Designing a minibinder against alkylmercury lyase

The surface that the binder covers on alkylmercury lyase from Micrococcaceae is made mostly of loops, with a short stretch of strand and the edge of a helix. The binder is a small protein of 89 residues.

Target sequence: MTDYELRVIEGCPNTVPALSLFRSALEAAGLPVKRLRVRVVTSERDAQELGFQGSSSFIAAGKDLFPVVPVPAVSCRVYPSAGKMAGVPAFGSLLAAMLESGQEA

Starting binder: MSNNLKKVEKEVIYKGKKIRAPVFELLGFEFLVKKIDENTYELEPVDEDMYPDAIDQNFFGGRPARLADKEGNVYELFVKNGKLYVKVL

The two are predicted to dock like this:
Amino acid sequence: MTDYELRVIEGCPNTVPALSLFRSALEAAGLPVKRLRVRVVTSERDAQELGFQGSSSFIAAGKDLFPVVPVPAVSCRVYPSAGKMAGVPAFGSLLAAMLESGQEA
Amino acid sequence: MSNNLKKVEKEVIYKGKKIRAPVFELLGFEFLVKKIDENTYELEPVDEDMYPDAIDQNFFGGRPARLADKEGNVYELFVKNGKLYVKVL
């Protein structure tokens, strides 16, 4: 059973939209939404240990669904989404990433 | 000095006009740049629709965004007074 985690920082304006996006993608993939948890990253030490690439980050089985060159920090994260700079990824990108992660051994 | 952005001199359509300028690319977006100090540049998106709303300090949740390019150069993006900046770390 794959665990899903949304990682955010305190006060992030994208937390609610990101959580809604994650739930919608899980539902569309036929995966259990109740397995999704939210983690608030509060220290640079935690960011380093988790490999946290900024708020918001979308995690499946402990791995970032959007792997990047790592610069872990208590920071914000930006995604390209439908020709715009955004605080969450495009729905289709998130769904594709989740389906790909579910096929890994 | 050595903290310059990687820029490509190219022709772009900016606000309906063809211009030739140094362009910084990040996340697949093109920016015109204005050097503010040794390691900080003001970014002006070539495509003004890149931000559907006016860019403000809440866009990033009040904190810089940190990212790296494929070459390992590390940047911080931040908003101040409604303008986007990049700091080369």
């Amino acid at each position: 059973m794959t665990d899903y985690e949304l990682r955010v920082i305190e006060g992030c304006p994208n937390t609610v939209p990101a959580l809604s996006l994650f739930r919608s993608a899980l539902e569309a993939a036929g995966l259990p939404v109740k397995r999704l948890r939210v983690r608030v990253v509060t220290s640079e030490r935690d960011a380093q240990e988790l490999g946290f690439q900024g708020s918001s980050s979308f995690i499946a089985a402990g791995k970032d669904l959007f792997p990047v060159v790592p610069v872990p920090a208590v920071s914000c994260r930006v995604y390209p989404s439908a020709g715009k700079m955004a605080g969450v990824p495009a729905f289709g990108s998130l769904l594709a990433a989740m389906l790909e992660s579910g096929q890994e051994a | 000095m050595s903290n310059n952005l990687k820029k490509v001199e190219k022709e772009v359509i900016y606000k309906g006009k063809k211009i030739r300028a140094p362009v910084f690319e990040l996340l697949g977006f093109e920016f015109l740049v204005k050097k503010i100090d040794e390691n900080t540049y003001e970014l002006e998106p070539v495509d003004e629709d890149m931000y559907p709303d006016a860019i403000d300090q809440n866009f990033f949740g009040g904190r810089p965004a940190r990212l790296a390019d494929k070459e390992g150069n590390v940047y911080e993006l931040f908003v101040k007074n409604g303008k986007l900046y990049v700091k080369v770390l």

All structures here are computed, and every effect on binding comes from calculation rather than experiment. Each step edits the parent sequence, meaning the best design so far, and is compared with it.

1. Problem: Are M50A and R63M together harmful or helpful? Solution: Helpful, the prediction says. Binder A50 gives up methionine's packing on target M85 but keeps the backbone hydrogen bond to it. In another loop, binder M63 retains arginine's contact with target I9 and adds S75 and C76, a patch that plausibly suits an uncharged chain. Binder P52 now packs on target M85, and binder D53 forms a salt bridge with target K84. Neither edit can take sole credit, and both enter the parent sequence.

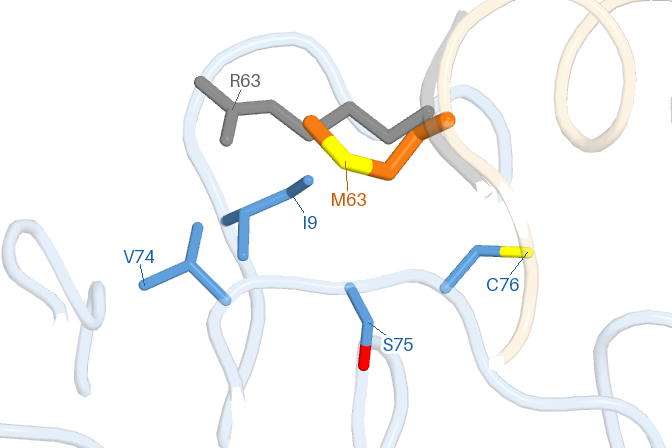
R63M beside target I9, V74, S75 and C76, with the old side chain gray, the new one orange and target residues blue. In every panel, a dashed line is a polar contact in that particular model; a bond that most other predictions lack is treated as absent in the text.

2. Problem: Might the M63I variant be expected to bind the target more poorly? Solution: No; binding should be similar. Isoleucine rests on target I9, S75 and C76 just as methionine does, suggesting that either hydrophobic shape will serve. The parent sequence keeps M63.

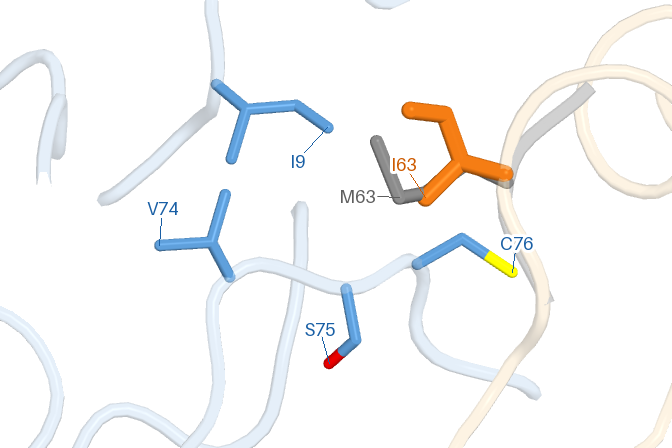
M63I with target I9, V74, S75 and C76.

3. Problem: Is the F59E variant worse at binding the target than the parent sequence? Solution: Yes, it is predicted to be worse. From the binder's helix, F59 lies against target I9, C12, P13 and C76, whereas glutamate only grazes P13. A charged group is probably a poor substitute for a broad ring on this nonpolar patch, and F59 stays.

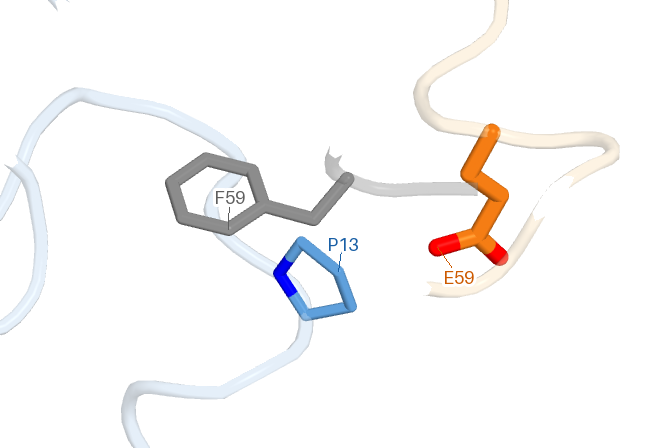
F59E near target P13, with the old binder overlaid on the new pose.

4. Problem: Does P52A weaken or strengthen the binder's grip? Solution: It weakens the modelled grip. This binder loop position shifts its contact from target M85 to K84. Binder D49 loses its backbone hydrogen bond to target K84, although binder F59 gains one to target N14. Proline's rigidity may hold the loop in a useful shape, and it is retained.

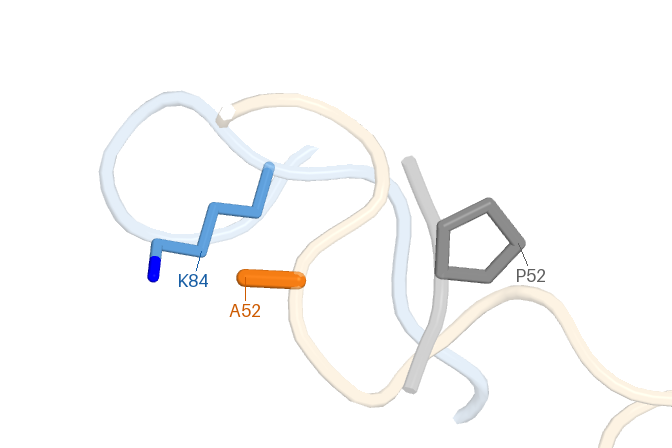
P52A near target K84, with the old binder superimposed on the new pose.

5. Problem: What is the net effect of D56V with F59D? Solution: A net loss in predicted binding. In the binder's helix, D56 hydrogen bonds to target N14 and the G87 backbone and packs on A86. Valine's side chain cannot make such bonds, and neither new residue keeps a lasting target contact. The bond from binder A50 to target M85 also goes, as does the D53 salt bridge. Losing F59 could be enough to explain the result, so the cost of D56V is unknown. Both edits are dropped.

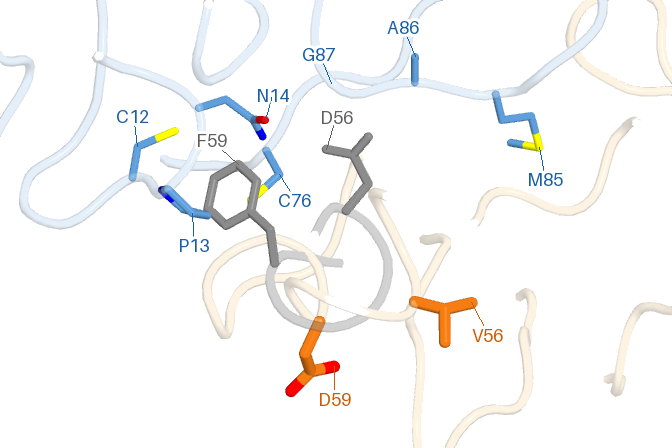
D56V and F59D with target C12, P13, N14, C76, M85, A86 and G87.

6. Problem: Do A68F and V74A harm or help? Solution: They do great harm, according to the model. In the parent sequence, these binder strand residues touch target V69 and V71, respectively. The variant cannot be placed reliably on the target, so there are no new contacts to interpret. Crowding by phenylalanine and lost packing from valine are both possible, and the pair is discarded.

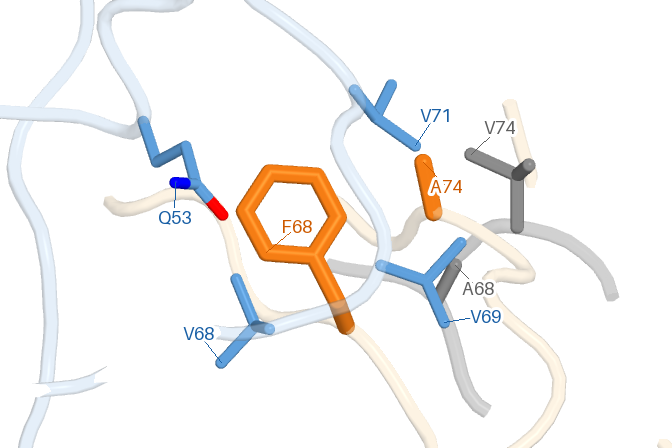
A68F and V74A with target Q53, V68, V69 and V71.

7. Problem: Might I55F with A65M be expected to bind more poorly? Solution: Yes, much poorer binding is expected. In the binder's helix, I55 touches target P13, but phenylalanine finds no stable partner. On a binder strand, M65 adds target R77 to alanine's contacts with C76 and V78, while neighbouring binder R66 loses target V71. The longer side chain may push the strand away, though the edits cannot be separated. Neither is kept.

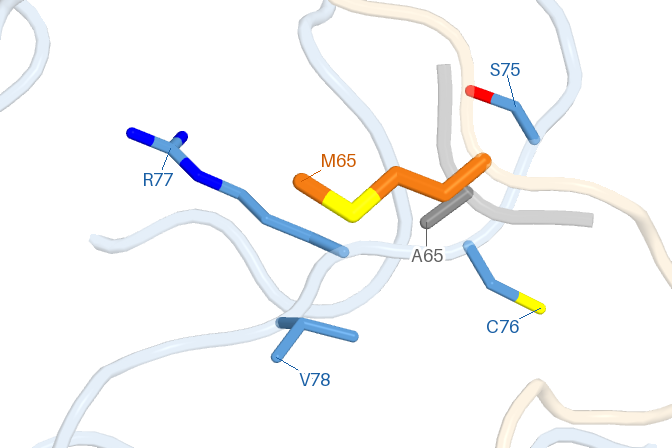
A65M with target S75, C76, R77 and V78.

8. Problem: Does the R66E variant bind less well than the parent sequence? Solution: Yes, in the prediction it does. Arginine reaches from its binder strand to target V71 and A73, while glutamate touches S75 instead. Since no salt bridge is involved, arginine's long chain may matter more than its charge. R66 remains.

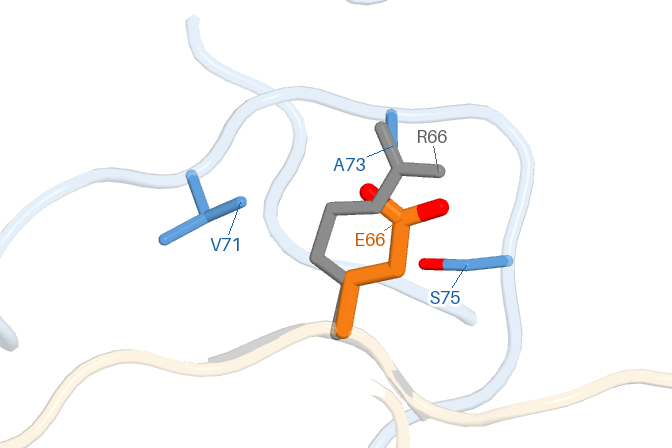
R66E with target V71, A73 and S75.

9. Problem: Do D53W and A65V weaken or strengthen the grip? Solution: They weaken it, as modelled. Tryptophan forfeits the salt bridge to target K84 and settles on nothing else. Binder V65 still touches target C76 and V78, and binder F59 gains target G87, but binder R66 loses target V71 and A73, and binder L84 loses target M85. Either the missing charge or the added bulk could be responsible, and both edits are set aside.

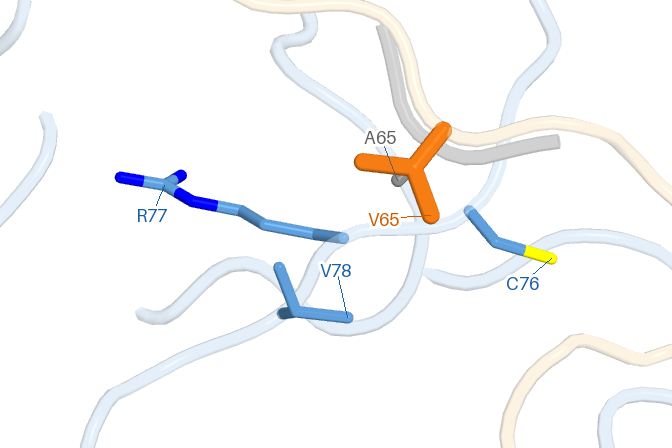
A65V with target C76, R77 and V78.

10. Problem: What is the net effect of A65E? Solution: A large loss in computed binding. Glutamate keeps target C76 and V78, adds R77 and even hydrogen bonds to the V78 backbone, yet binder R66 loses target A73. Every larger residue tried at binder position 65 accompanies some loss at R66, which suggests limited room. Burying a charge may cost more still. Alanine stays.

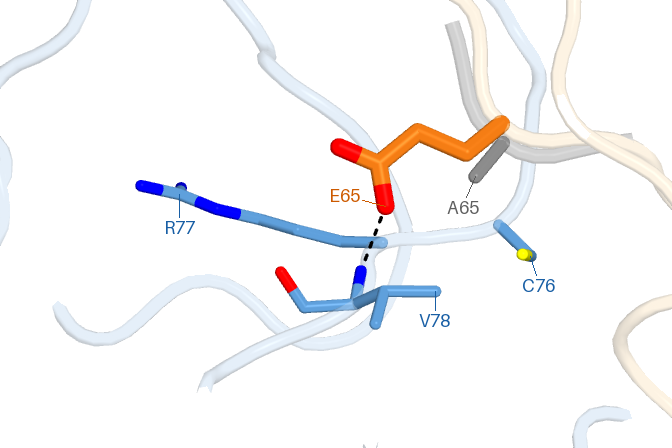
A65E with target C76, R77 and V78.

11. Problem: Is Y51K harmful or helpful? Solution: Neither, going by the prediction. Tyrosine and lysine both merely brush target K84 and M85, so this binder loop side chain seems to contribute little. The parent sequence is unchanged.

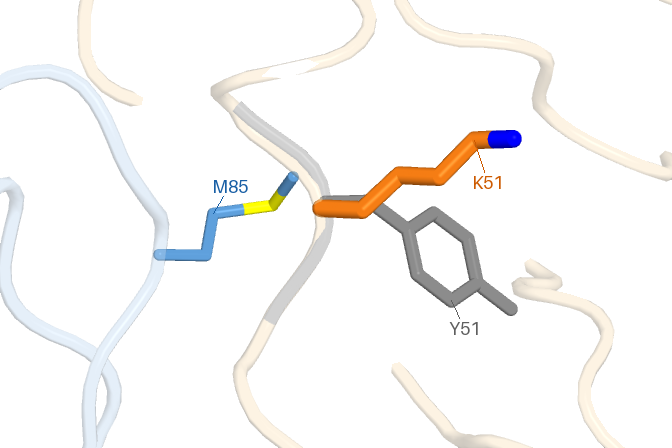
Y51K near target M85.

12. Problem: Should we expect poorer binding from P52L with D53F? Solution: Yes, far poorer binding is expected. Binder L52 leaves target M85 and hardly reaches K84, while binder F53 trades the K84 salt bridge for packing on target A86. As in step 4, binder D49 loses its backbone bond to target K84. Hydrophobic bulk apparently cannot replace this loop's shape and charge, and the pair is rejected.

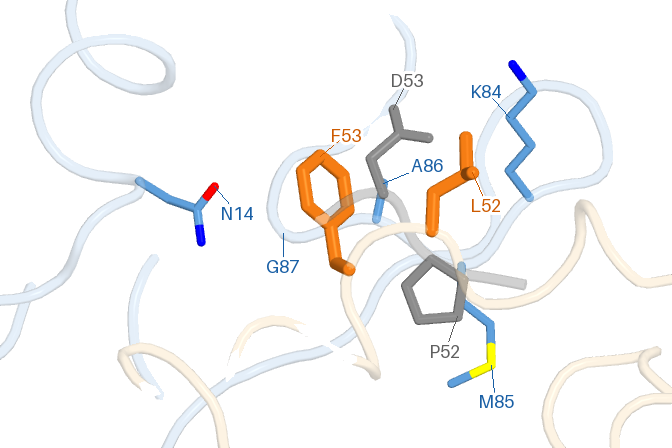
P52L and D53F with target N14, K84, M85, A86 and G87.

13. Problem: Is the variant with I55E and V74R worse at binding than the parent sequence? Solution: No, it is predicted to be about equivalent. Binder E55 lets go of target P13, while binder R74 still packs on target V71, presumably through its hydrocarbon stem. Both positions look tolerant, unless the effects cancel. Neither edit is carried forward.

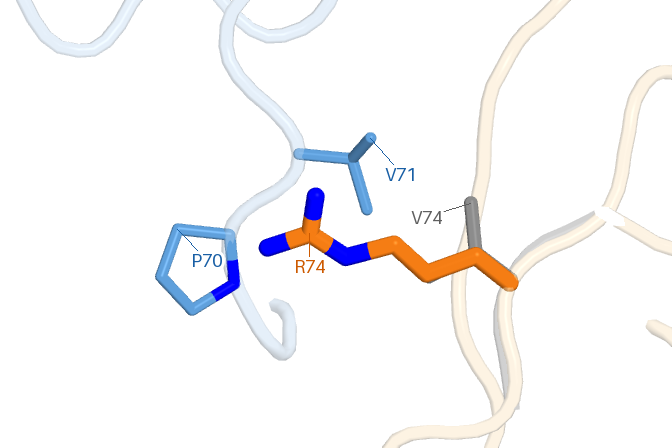
V74R near target P70 and V71.

14. Problem: Does F60L weaken or strengthen the grip? Solution: It strengthens the predicted grip. Leucine in the binder's helix packs on target C76 and V78, as phenylalanine does, and binder Y51 gains a backbone hydrogen bond to target K84. The smaller hydrophobic side chain may let the binder seat more snugly. F60L joins the parent sequence.

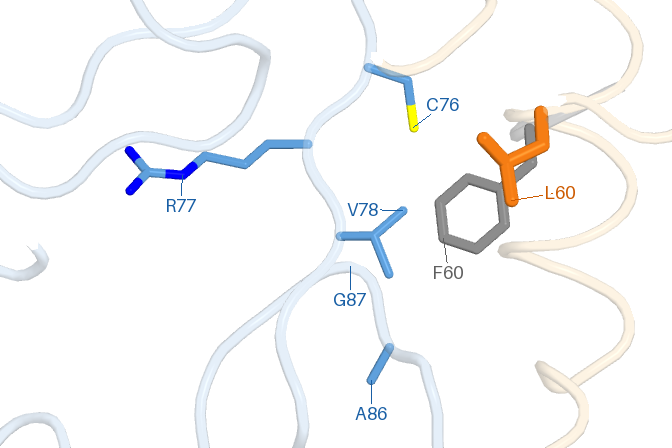
F60L with target C76, R77, V78, A86 and G87.

15. Problem: What is the net effect of F59D with M63D? Solution: A heavy loss in predicted binding. Binder F59 covers target I9, C12, P13, S55 and C76, and binder M63 covers target I9, V74, S75 and C76. The aspartates only skim this surface, probably being too short and polar for it. Backbone bonds from binder D49, A50 and Y51 to target K84 and M85 vanish too. Both edits are dropped.

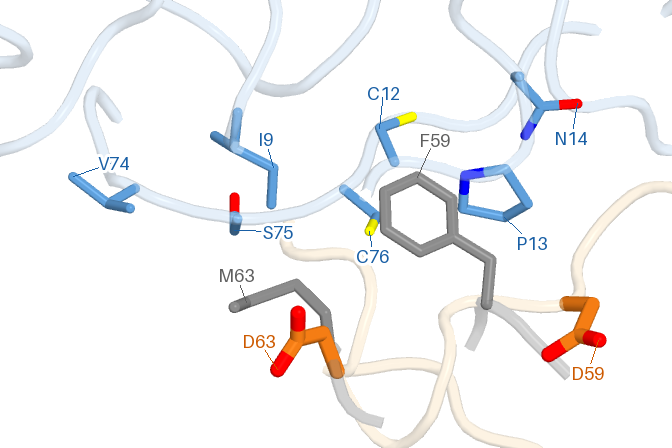
F59D and M63D with target I9, C12, P13, N14, V74, S75 and C76.

16. Problem: Are A68L and L77Q harmful or helpful? Solution: Very harmful, in the model. Binder A68 normally touches target V69, while binder L77, on the next strand, scarcely meets target V78. As in step 6, enlarging A68 coincides with no trustworthy placement of the binder. Crowding is plausible, but glutamine might instead disturb the binder's own packing. Neither edit is adopted.

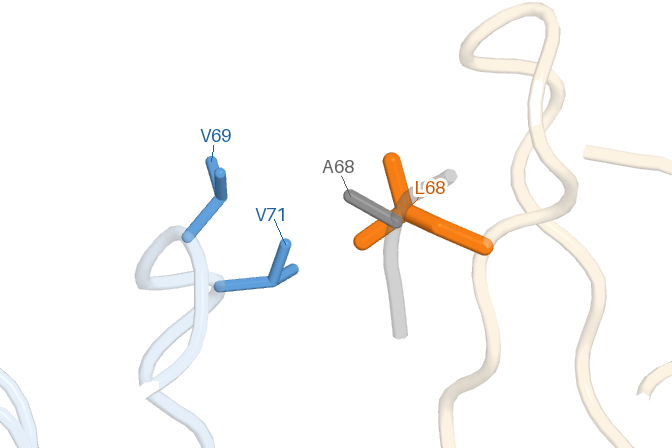
A68L near target V69 and V71.

17. Problem: Might the D53N variant be expected to bind more poorly? Solution: Yes, binding should be much poorer. Asparagine is about aspartate's size but neutral, and it loses both the packing and the salt bridge with target K84. Binder Y51 loses its bond to target K84, binder I55 leaves target P13, and binder D56 no longer bonds to target N14. New contacts from binder F59 to target N14, V78 and A86 do not compensate. The negative charge seems to anchor the region, and D53 stays.

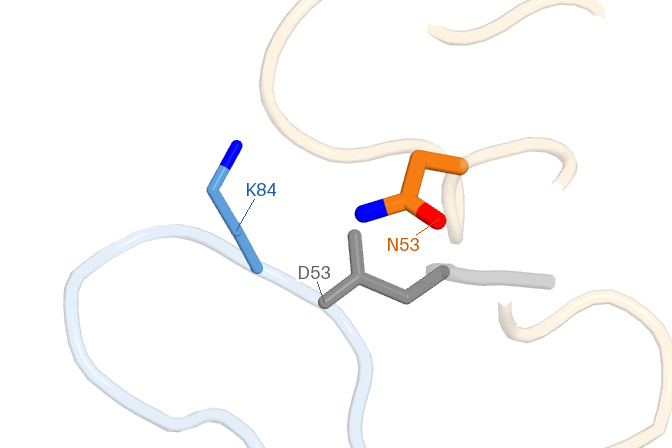
D53N near target K84.

The best design comes from step 14 and carries M50A, F60L and R63M. It is predicted to bind far better than the starting binder, with a confidently modelled interface.

Final binder: MSNNLKKVEKEVIYKGKKIRAPVFELLGFEFLVKKIDENTYELEPVDEDAYPDAIDQNFLGGMPARLADKEGNVYELFVKNGKLYVKVL

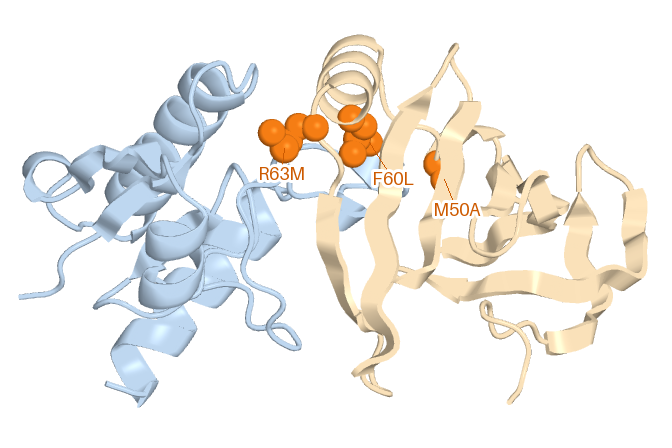
The final complex, with the target pale blue, the binder pale orange and side chains that differ from the start as orange spheres.

What does this target want from a binder? The predictions favor hydrophobic cover around target I9, P13, C76 and V78: phenylalanine at binder position 59, leucine at 60, and methionine or isoleucine at 63. Along target K84 and M85, they favor a negative charge at binder 53 and proline at 52, beside the backbone bonds made by binder residues 49 to 51. Binder F29, F31 and L84 also pack on target M85, and binder P64 bonds to the backbone of target C76, though none of these is tested.

The models also favor keeping binder R66 against target V71 and A73, alanine at binder 65 and, less certainly, A68 and the hydrogen bonding D56. Binder positions 51, 55 and 74 appear more forgiving. The changes to avoid, on these predictions, are acidic residues at binder 59 or 65 and perhaps 63, removing the charge at 53, and adding bulk where an alanine already meets the target.